# Fitting a minibinder to a UspA domain

The starting design is a helical minibinder of 91 residues. It rests against an arginine-rich surface of its target, a UspA domain-containing protein from Cellulomonas. All structures and binding outcomes here are computed, not measured.

Target sequence: MAHRVLLVANRTLGSEEVAAAVRERVAAGGTELWIVVPVEVPQGQGAVSVAGAAPAGEILPVRNRAPDARAYDLAERRLQEARDRFGALGVPVGGEVGDVDPFKAVSTAMGRHEFAEVVVSTLPRAVSHWLRVDLPSRVHRRFKVPVTTVTGRDA

Starting binder: SEEEEIMRVARRLYDFFRRNKGLSREEFLRRLYEFLEEHGFDPEPFREYDYVPDDPEDLVYLFILIYFPDLYPRYKYIDYDEMAERLMRYA

Co-folded model of the target and the binder:
């Protein structure tokens, strides 16, 4: 039986911390990987962007704005780069760009596939909105699967 | 006790969700912020999240996490059925 892992990440998807977590699981054998990349929303604008503001999603809460084409392009680029990187390890790697709400993104994947575990990869607690709302515990409570949190750098 | 008082508000929040779950996102959030103010909580932390959970238990977990983070570890792994049972003890 394959051990299918759901990896939820956006900003840290290219990090060494995520790569190490994936390599560990690949080394254990029988691993298939499914990657969900939640979209980030451009920071709320009237007519003026605030210098230095991060897009909403992983760092800042989402506010009344829909993702634009560049947000989707970035998520697709992150996904494709990860698929190439982890596909080189010789395991099946699939994935999808997900809803700006990471819980909805996870829920969509959970509705289509069975997973043995979830790995949530995100920035440290001091800056990660996903950790401030305790996304890992919420996934565990809803879907009754093991959840591992990997804290990494923006990459 | 203080925890009992917190859990009574959590029970009312649980019931609030169930009464209002059919509303639009905007109307639900407006009523939620009114609920929080009426019970003595600054809604600004909730406004920053701009978030409507799918289940009333998730709203309760978030409420405890935001306003009573020292208490939250006691609840974070309690499943939905057990949380609902605990809340029913507080009327």
């Amino acid at each position: 039986m394959a051990h299918r892992v759901l990896l939820v990440a956006n900003r840290t998807l290219g990090s060494e911390e995520v790569a190490a977590a994936v390599r560990e699981r690949v080394a254990a054998g029988g691993t298939e990987l499914w990657i969900v990349v939640p979209v980030e929303v451009p920071q709320g604008q009237g007519a003026v962007s605030v210098a230095g503001a991060a897009p909403a999603g992983e760092i800042l809460p989402v506010r009344n704005r829909a993702p634009d084409a560049r947000a989707y392009d970035l998520a697709e680029r992150r996904l494709q780069e990860a698929r190439d990187r982890f596909g080189a390890l010789g395991v099946p790697v699939g994935g999808e760009v997900g809803d700006v709400d990471p819980f909805k993104a996870v829920s969509t994947a959970m509705g289509r596939h069975e997973f043995a575990e979830v790995v949530v990869s995100t920035l440290p607690r001091a800056v990660s909105h996903w950790l401030r709302v305790d996304l890992p515990s919420r996934v565990h409570r809803r879907f009754k699967v093991p959840v591992t949190t990997v804290t990494g750098r923006d990459a | 006790s203080e925890e009992e008082e917190i859990m009574r508000v959590a029970r009312r929040l649980y019931d609030f969700f169930r009464r209002n779950k059919g509303l639009s996102r905007e109307e639900f959030l407006r009523r939620l912020y009114e609920f929080l103010e009426e019970h003595g909580f600054d809604p600004e932390p909730f406004r920053e999240y701009d978030y409507v959970p799918d289940d009333p238990e998730d709203l309760v977990y978030l409420f405890i996490l935001i306003y009573f983070p020292d208490l939250y570890p006691r609840y974070k792994y309690i499943d939905y059925d057990e949380m609902a049972e605990r809340l029913m003890r507080y009327a």

The binder's fourth helix lies at the center of the interface, with Asp58 forming salt bridges to target Arg138 and Arg141. On the flanks, binder Asp55 pairs with target Arg142, and binder Asp79 with target Lys144. Each variant mutates the best design so far.

## Helix 4 and the stretch leading into it

Problem: Binder Leu65 rests against target Val133. What does Leu65Ile do?

Solution: Predicted affinity decreases sharply, so leucine stays. Isoleucine still meets Val133, but binder Asp58 loses its bridge to target Arg141. Branching nearer the backbone may suit this helical site poorly.

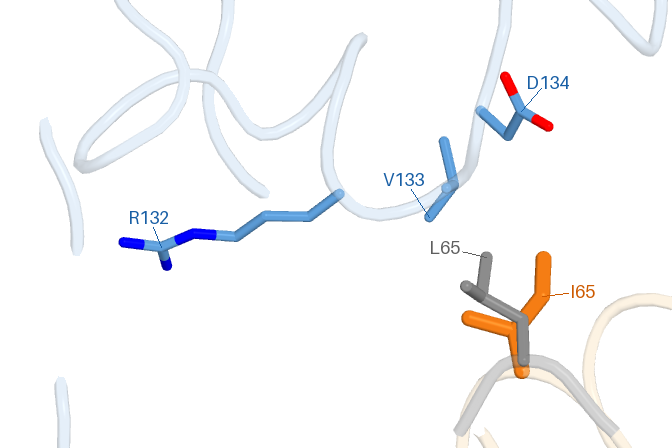
Leu65Ile beside target Arg132, Val133 and Asp134, with the old side chain gray, the new one orange and the target blue. Only one of the repeated predictions is pictured each time, with dashes for its possible hydrogen bonds; the discussion ignores those that don't recur across predictions.

Problem: Binder Glu48 grazes target Pro61, while binder Tyr61 lies against target Arg141. How does Glu48Lys/Tyr61Phe fare?

Solution: The pair comes out behind in the prediction and is dropped. The lysine brushes target Pro61 and Arg63, and the phenylalanine still meets Arg141. Either the added positive charge or the missing hydroxyl could be responsible.

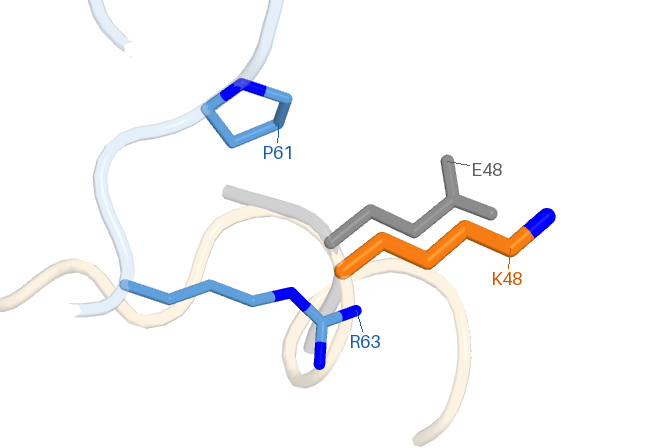
Glu48Lys near target Pro61 and Arg63.

Problem: Binder Asp50, in a loop, skims target Val62 and Arg63. What follows from Asp50Leu?

Solution: The mutation is expected to enhance affinity and is carried forward. Leucine settles against Arg63, and binder Tyr51 gains contact with target Asp101. A nonpolar side chain may suit the arginine's hydrocarbon stem.

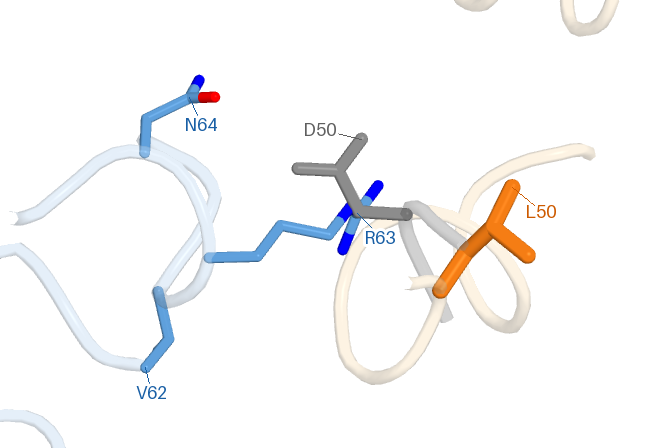
Asp50Leu with target Val62, Arg63 and Asn64.

Problem: Binder Glu48, on helix 3, now lightly contacts target Arg63 and Arg132. What about Glu48Lys alone?

Solution: It is predicted to be harmless, but is not kept. The lysine finds no lasting partner. This suggests Tyr61Phe caused the earlier setback, although the background has since changed.

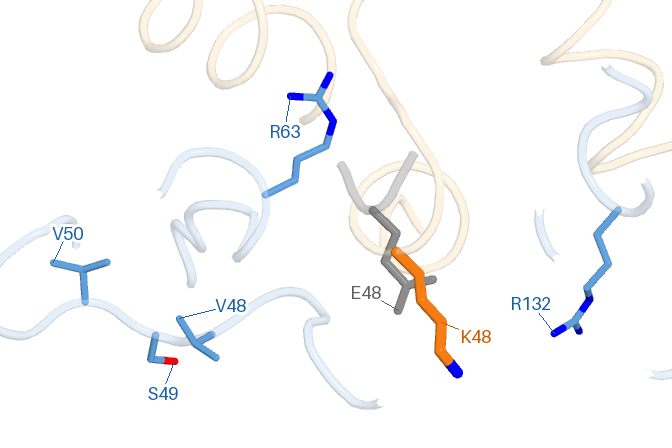
Glu48Lys with target Val50, Arg63 and Arg132.

Problem: Binder Tyr61 leans on target Arg141. How does Tyr61Glu compare?

Solution: It is computed to be strongly unfavorable and is discarded. No reliable binding pose emerges, so contacts cannot explain why. Placing an acid opposite an arginine is apparently not enough.

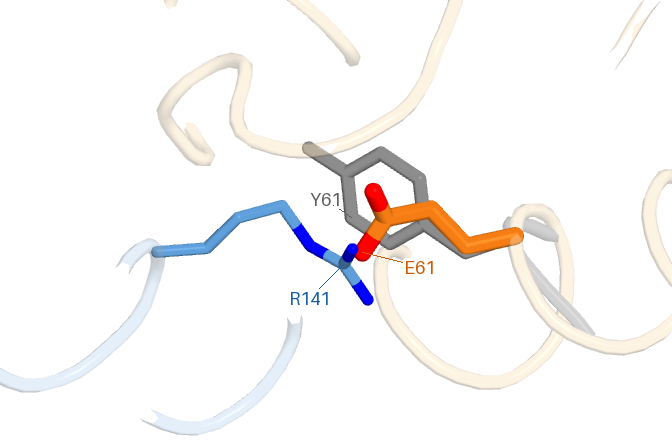
Tyr61Glu, overlaid on the earlier design's pose, beside target Arg141.

Problem: Binder Val52, in the loop, has no stable target contact. Does Val52Asp change anything?

Solution: Predicted affinity holds about level, and valine stays. The aspartate bridges to target Lys104, but the binder shifts and its Asp58 loses the bridge to target Arg141. Gain and loss may cancel.

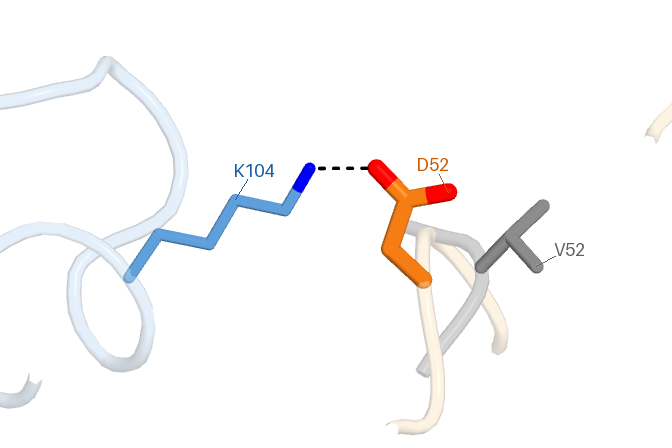
Val52Asp next to target Lys104.

Problem: Binder Tyr61 still lies against target Arg141. What happens with Tyr61Gln?

Solution: This variant comes out ahead in the prediction and becomes the best design so far. Glutamine keeps the contact and adds a hydrogen bond to Arg141. In the shifted pose, binder Asp54 and the Val52 backbone engage target Lys104, while binder Leu62 meets target Arg138. Given the phenylalanine and glutamate results, this site seems to prefer a polar but uncharged group.

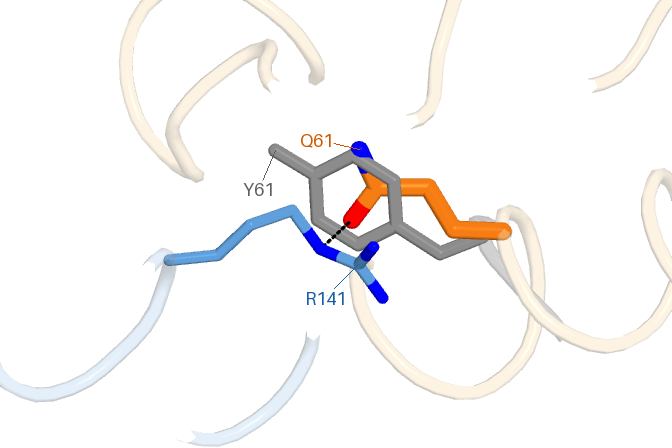
Tyr61Gln alongside target Arg141.

## Around the rim and back to the center

Problem: Binder Arg30, on helix 2, makes no consistent contact with the target. What does Arg30Ile bring?

Solution: The mutation is computed to be neutral and is left out. Isoleucine finds no partner either, which probably explains the indifference.

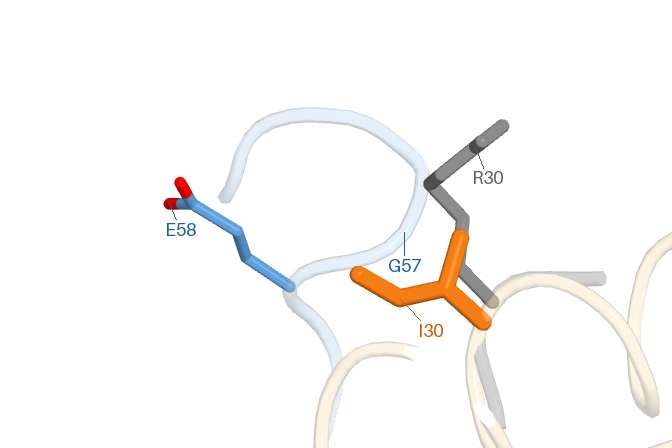
Arg30Ile with target Gly57 and Glu58.

Problem: Binder Lys76, in a loop, bridges to target Asp134, touches Ser137 and makes a backbone hydrogen bond to Arg141. How does Lys76Tyr perform?

Solution: It is predicted to be very harmful, so lysine remains. The variant cannot be placed on the target with confidence. Losing the charge that pairs with Asp134 is one possible cause.

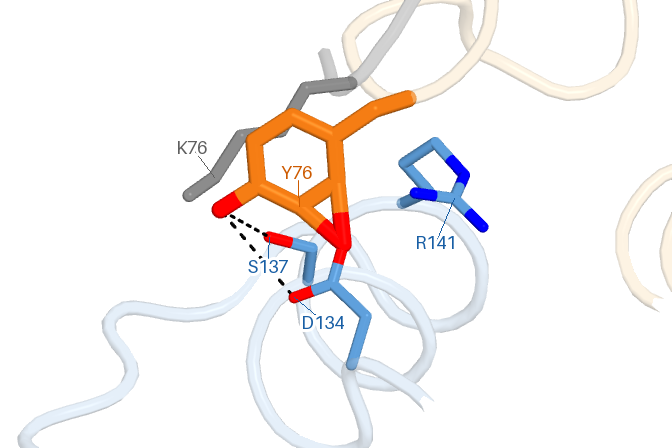
Lys76Tyr with target Asp134, Ser137 and Arg141.

Problem: Binder Tyr51 lies against target Val100 and Asp101 and hydrogen-bonds to the backbone of Arg63. What is the effect of Tyr51Ala?

Solution: Predicted affinity is essentially unchanged, and tyrosine is retained. The pose shifts, with alanine touching only Asp101. The ring's contacts seem to matter less than they appear to.

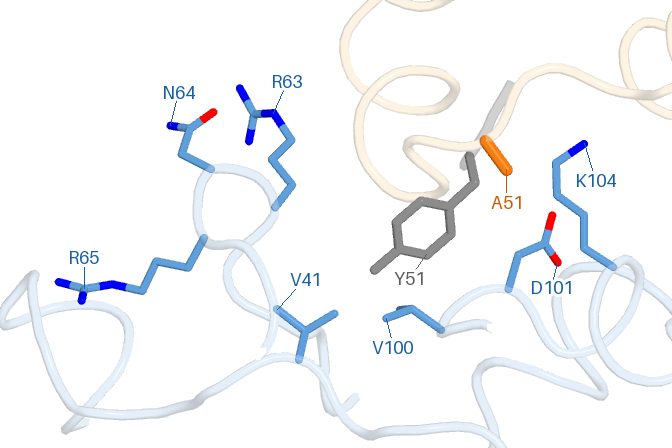
Tyr51Ala among target residues including Arg63, Val100 and Asp101.

Problem: Back on helix 4, binder Leu65 contacts target Val133. Where does Leu65Lys land?

Solution: It comes out far behind in the prediction and is dropped. Lysine bridges to target Asp134 and hydrogen-bonds to the backbone of Arg132. However, the pose shifts, the Val133 contact disappears, and binder Lys76 loses its own bridge to Asp134. Together with the isoleucine result, this suggests that both leucine's shape and its nonpolar character matter.

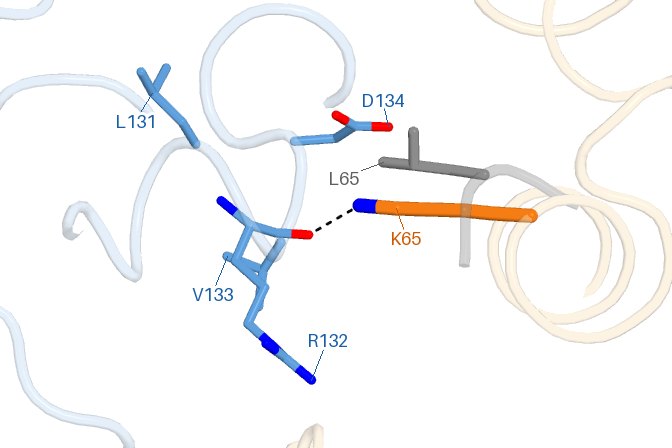
Leu65Lys beside target Leu131, Arg132, Val133 and Asp134.

## The edge around target Arg63

Problem: Binder Arg25, on helix 2, hydrogen-bonds to target Asn64. Binder Arg47, on helix 3, just reaches target Pro61 and Asn64. What does Arg25Glu/Arg47Met do?

Solution: Predicted affinity increases, and both mutations are carried forward. The glutamate bridges to target Arg63, while the methionine has no stable partner. As the binder shifts, its Tyr33 meets target Ile59 and its Lys76 loses the bridge to target Asp134. Shedding positive charge plausibly suits this basic surface, but neither mutation can be credited alone.

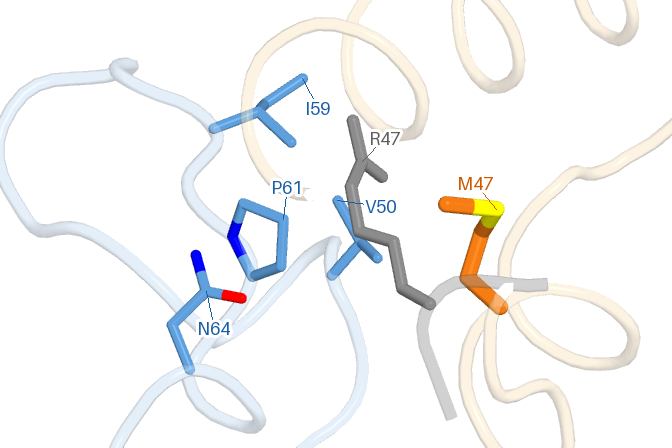
Arg47Met with target Val50, Ile59, Pro61 and Asn64.

## The basic patch from target Arg138 to Lys144

Problem: Binder Asp79, in a loop, lies along target Lys144 and pairs with its charge. How does Asp79Val fare?

Solution: It is expected to reduce affinity greatly, so aspartate stays. Valine touches Lys144 but cannot form the salt bridge. The binder moves, and its Glu25 and Asp54 lose their bridges too, suggesting that Asp79 helps anchor the whole pose.

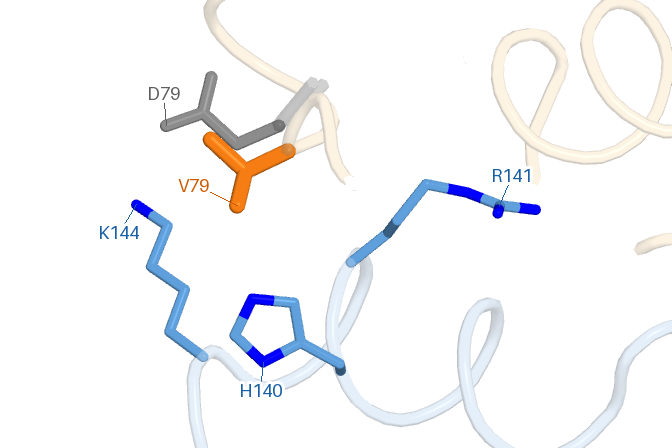
Asp79Val near target His140, Arg141 and Lys144.

Problem: Binder Glu25 pairs with target Arg63, and binder Tyr80, on helix 5, rests on target Arg142. What comes of Glu25Lys/Tyr80Glu?

Solution: The combination is computed to be unfavorable and is set aside. The lysine has no lasting contact, while the new glutamate bridges to Arg142. The pose shifts, and binder Gln61 loses its hydrogen bond to target Arg141. Repulsion from Arg63 or loss of the aromatic ring could each contribute.

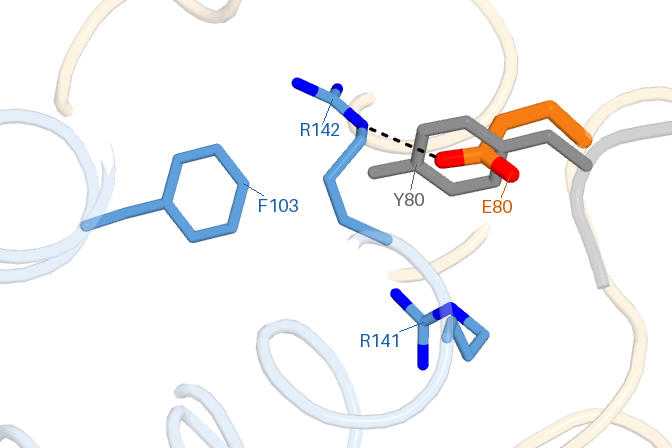
Tyr80Glu with target Phe103, Arg141 and Arg142.

Problem: Binder Tyr51 now touches target Arg63, Val100 and Asp101, and binder Tyr80 still meets target Arg142. What about Tyr51Lys/Tyr80Glu?

Solution: Predicted affinity decreases steeply, and both tyrosines stay. The lysine contacts only Asp101. The glutamate again bridges to Arg142, and binder Gln61 again loses its hydrogen bond. That repetition casts suspicion on Tyr80Glu, though neither variant isolates it.

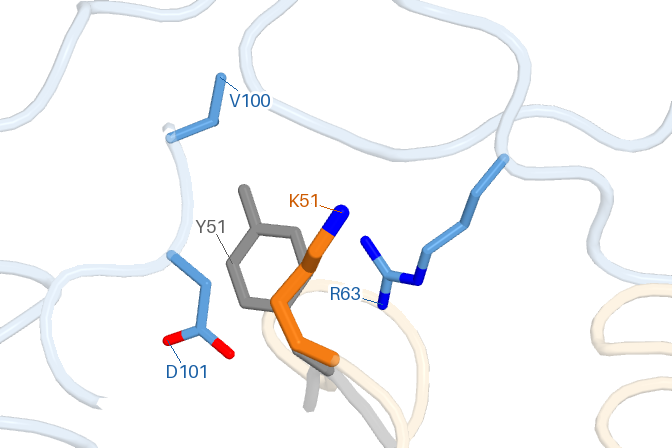
Tyr51Lys beside target Arg63, Val100 and Asp101.

Problem: Binder Asp58 bridges to target Arg138 and Arg141. How does Asp58Trp compare?

Solution: It is predicted to be highly harmful and is not adopted. Tryptophan lies against target Val133 and Arg138, but the salt bridges vanish. The binder shifts, and its Glu25 and Asp54 lose their bridges as well. Bulk seems a poor substitute for charge here.

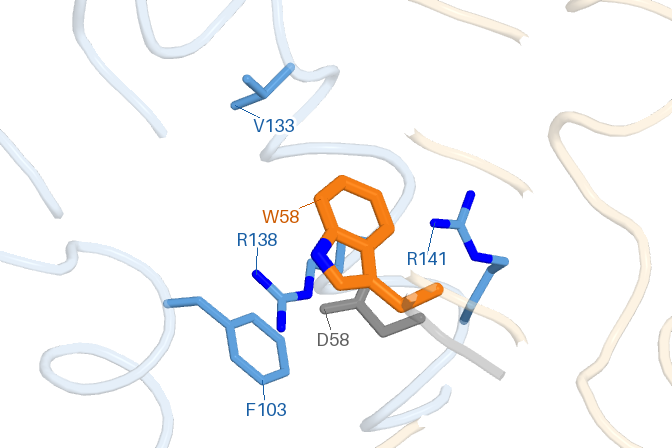
Asp58Trp among target Phe103, Val133, Arg138 and Arg141.

## The interface as a whole

The overall best design carries Arg25Glu/Arg47Met/Asp50Leu/Tyr61Gln. It comes out far ahead of the start in the prediction, with a confidently modelled interface.

Final binder: SEEEEIMRVARRLYDFFRRNKGLSEEEFLRRLYEFLEEHGFDPEPFMEYLYVPDDPEDLVQLFILIYFPDLYPRYKYIDYDEMAERLMRYA

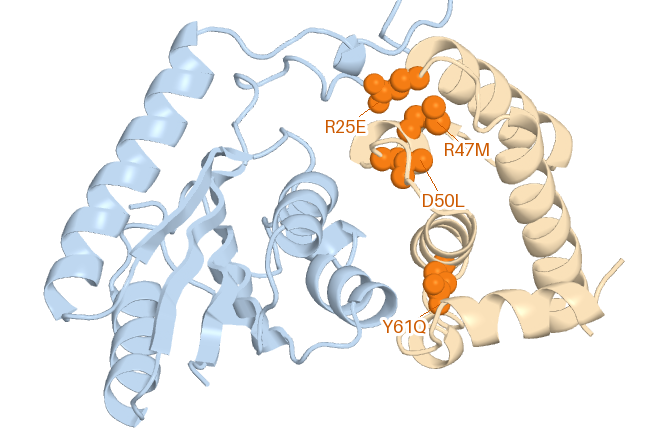
The final complex, with the target pale blue, the binder pale orange and side chains that differ from the start as orange spheres.

The predictions favor a binder that meets this basic surface with well-placed acids. The clearest cases are binder Asp58, facing target Arg138 and Arg141, and binder Asp79, facing target Lys144. Binder Glu25 may help at target Arg63, though its evidence comes only from paired mutations.

Between those charges, the favored binder has leucine at 65 against target Val133, uncharged glutamine at 61 against target Arg141, and leucine at 50 beside target Arg63. It keeps lysine at 76 and, less certainly, tyrosine at 80. Binder positions 30, 48, 51 and 52 tolerate the single mutations tried.

The predictions argue against making the anchoring acids nonpolar, putting glutamate at 61 or tyrosine at 76, or trading Leu65 for isoleucine or lysine. They also suggest judging any new salt bridge by the contacts lost elsewhere when it forms.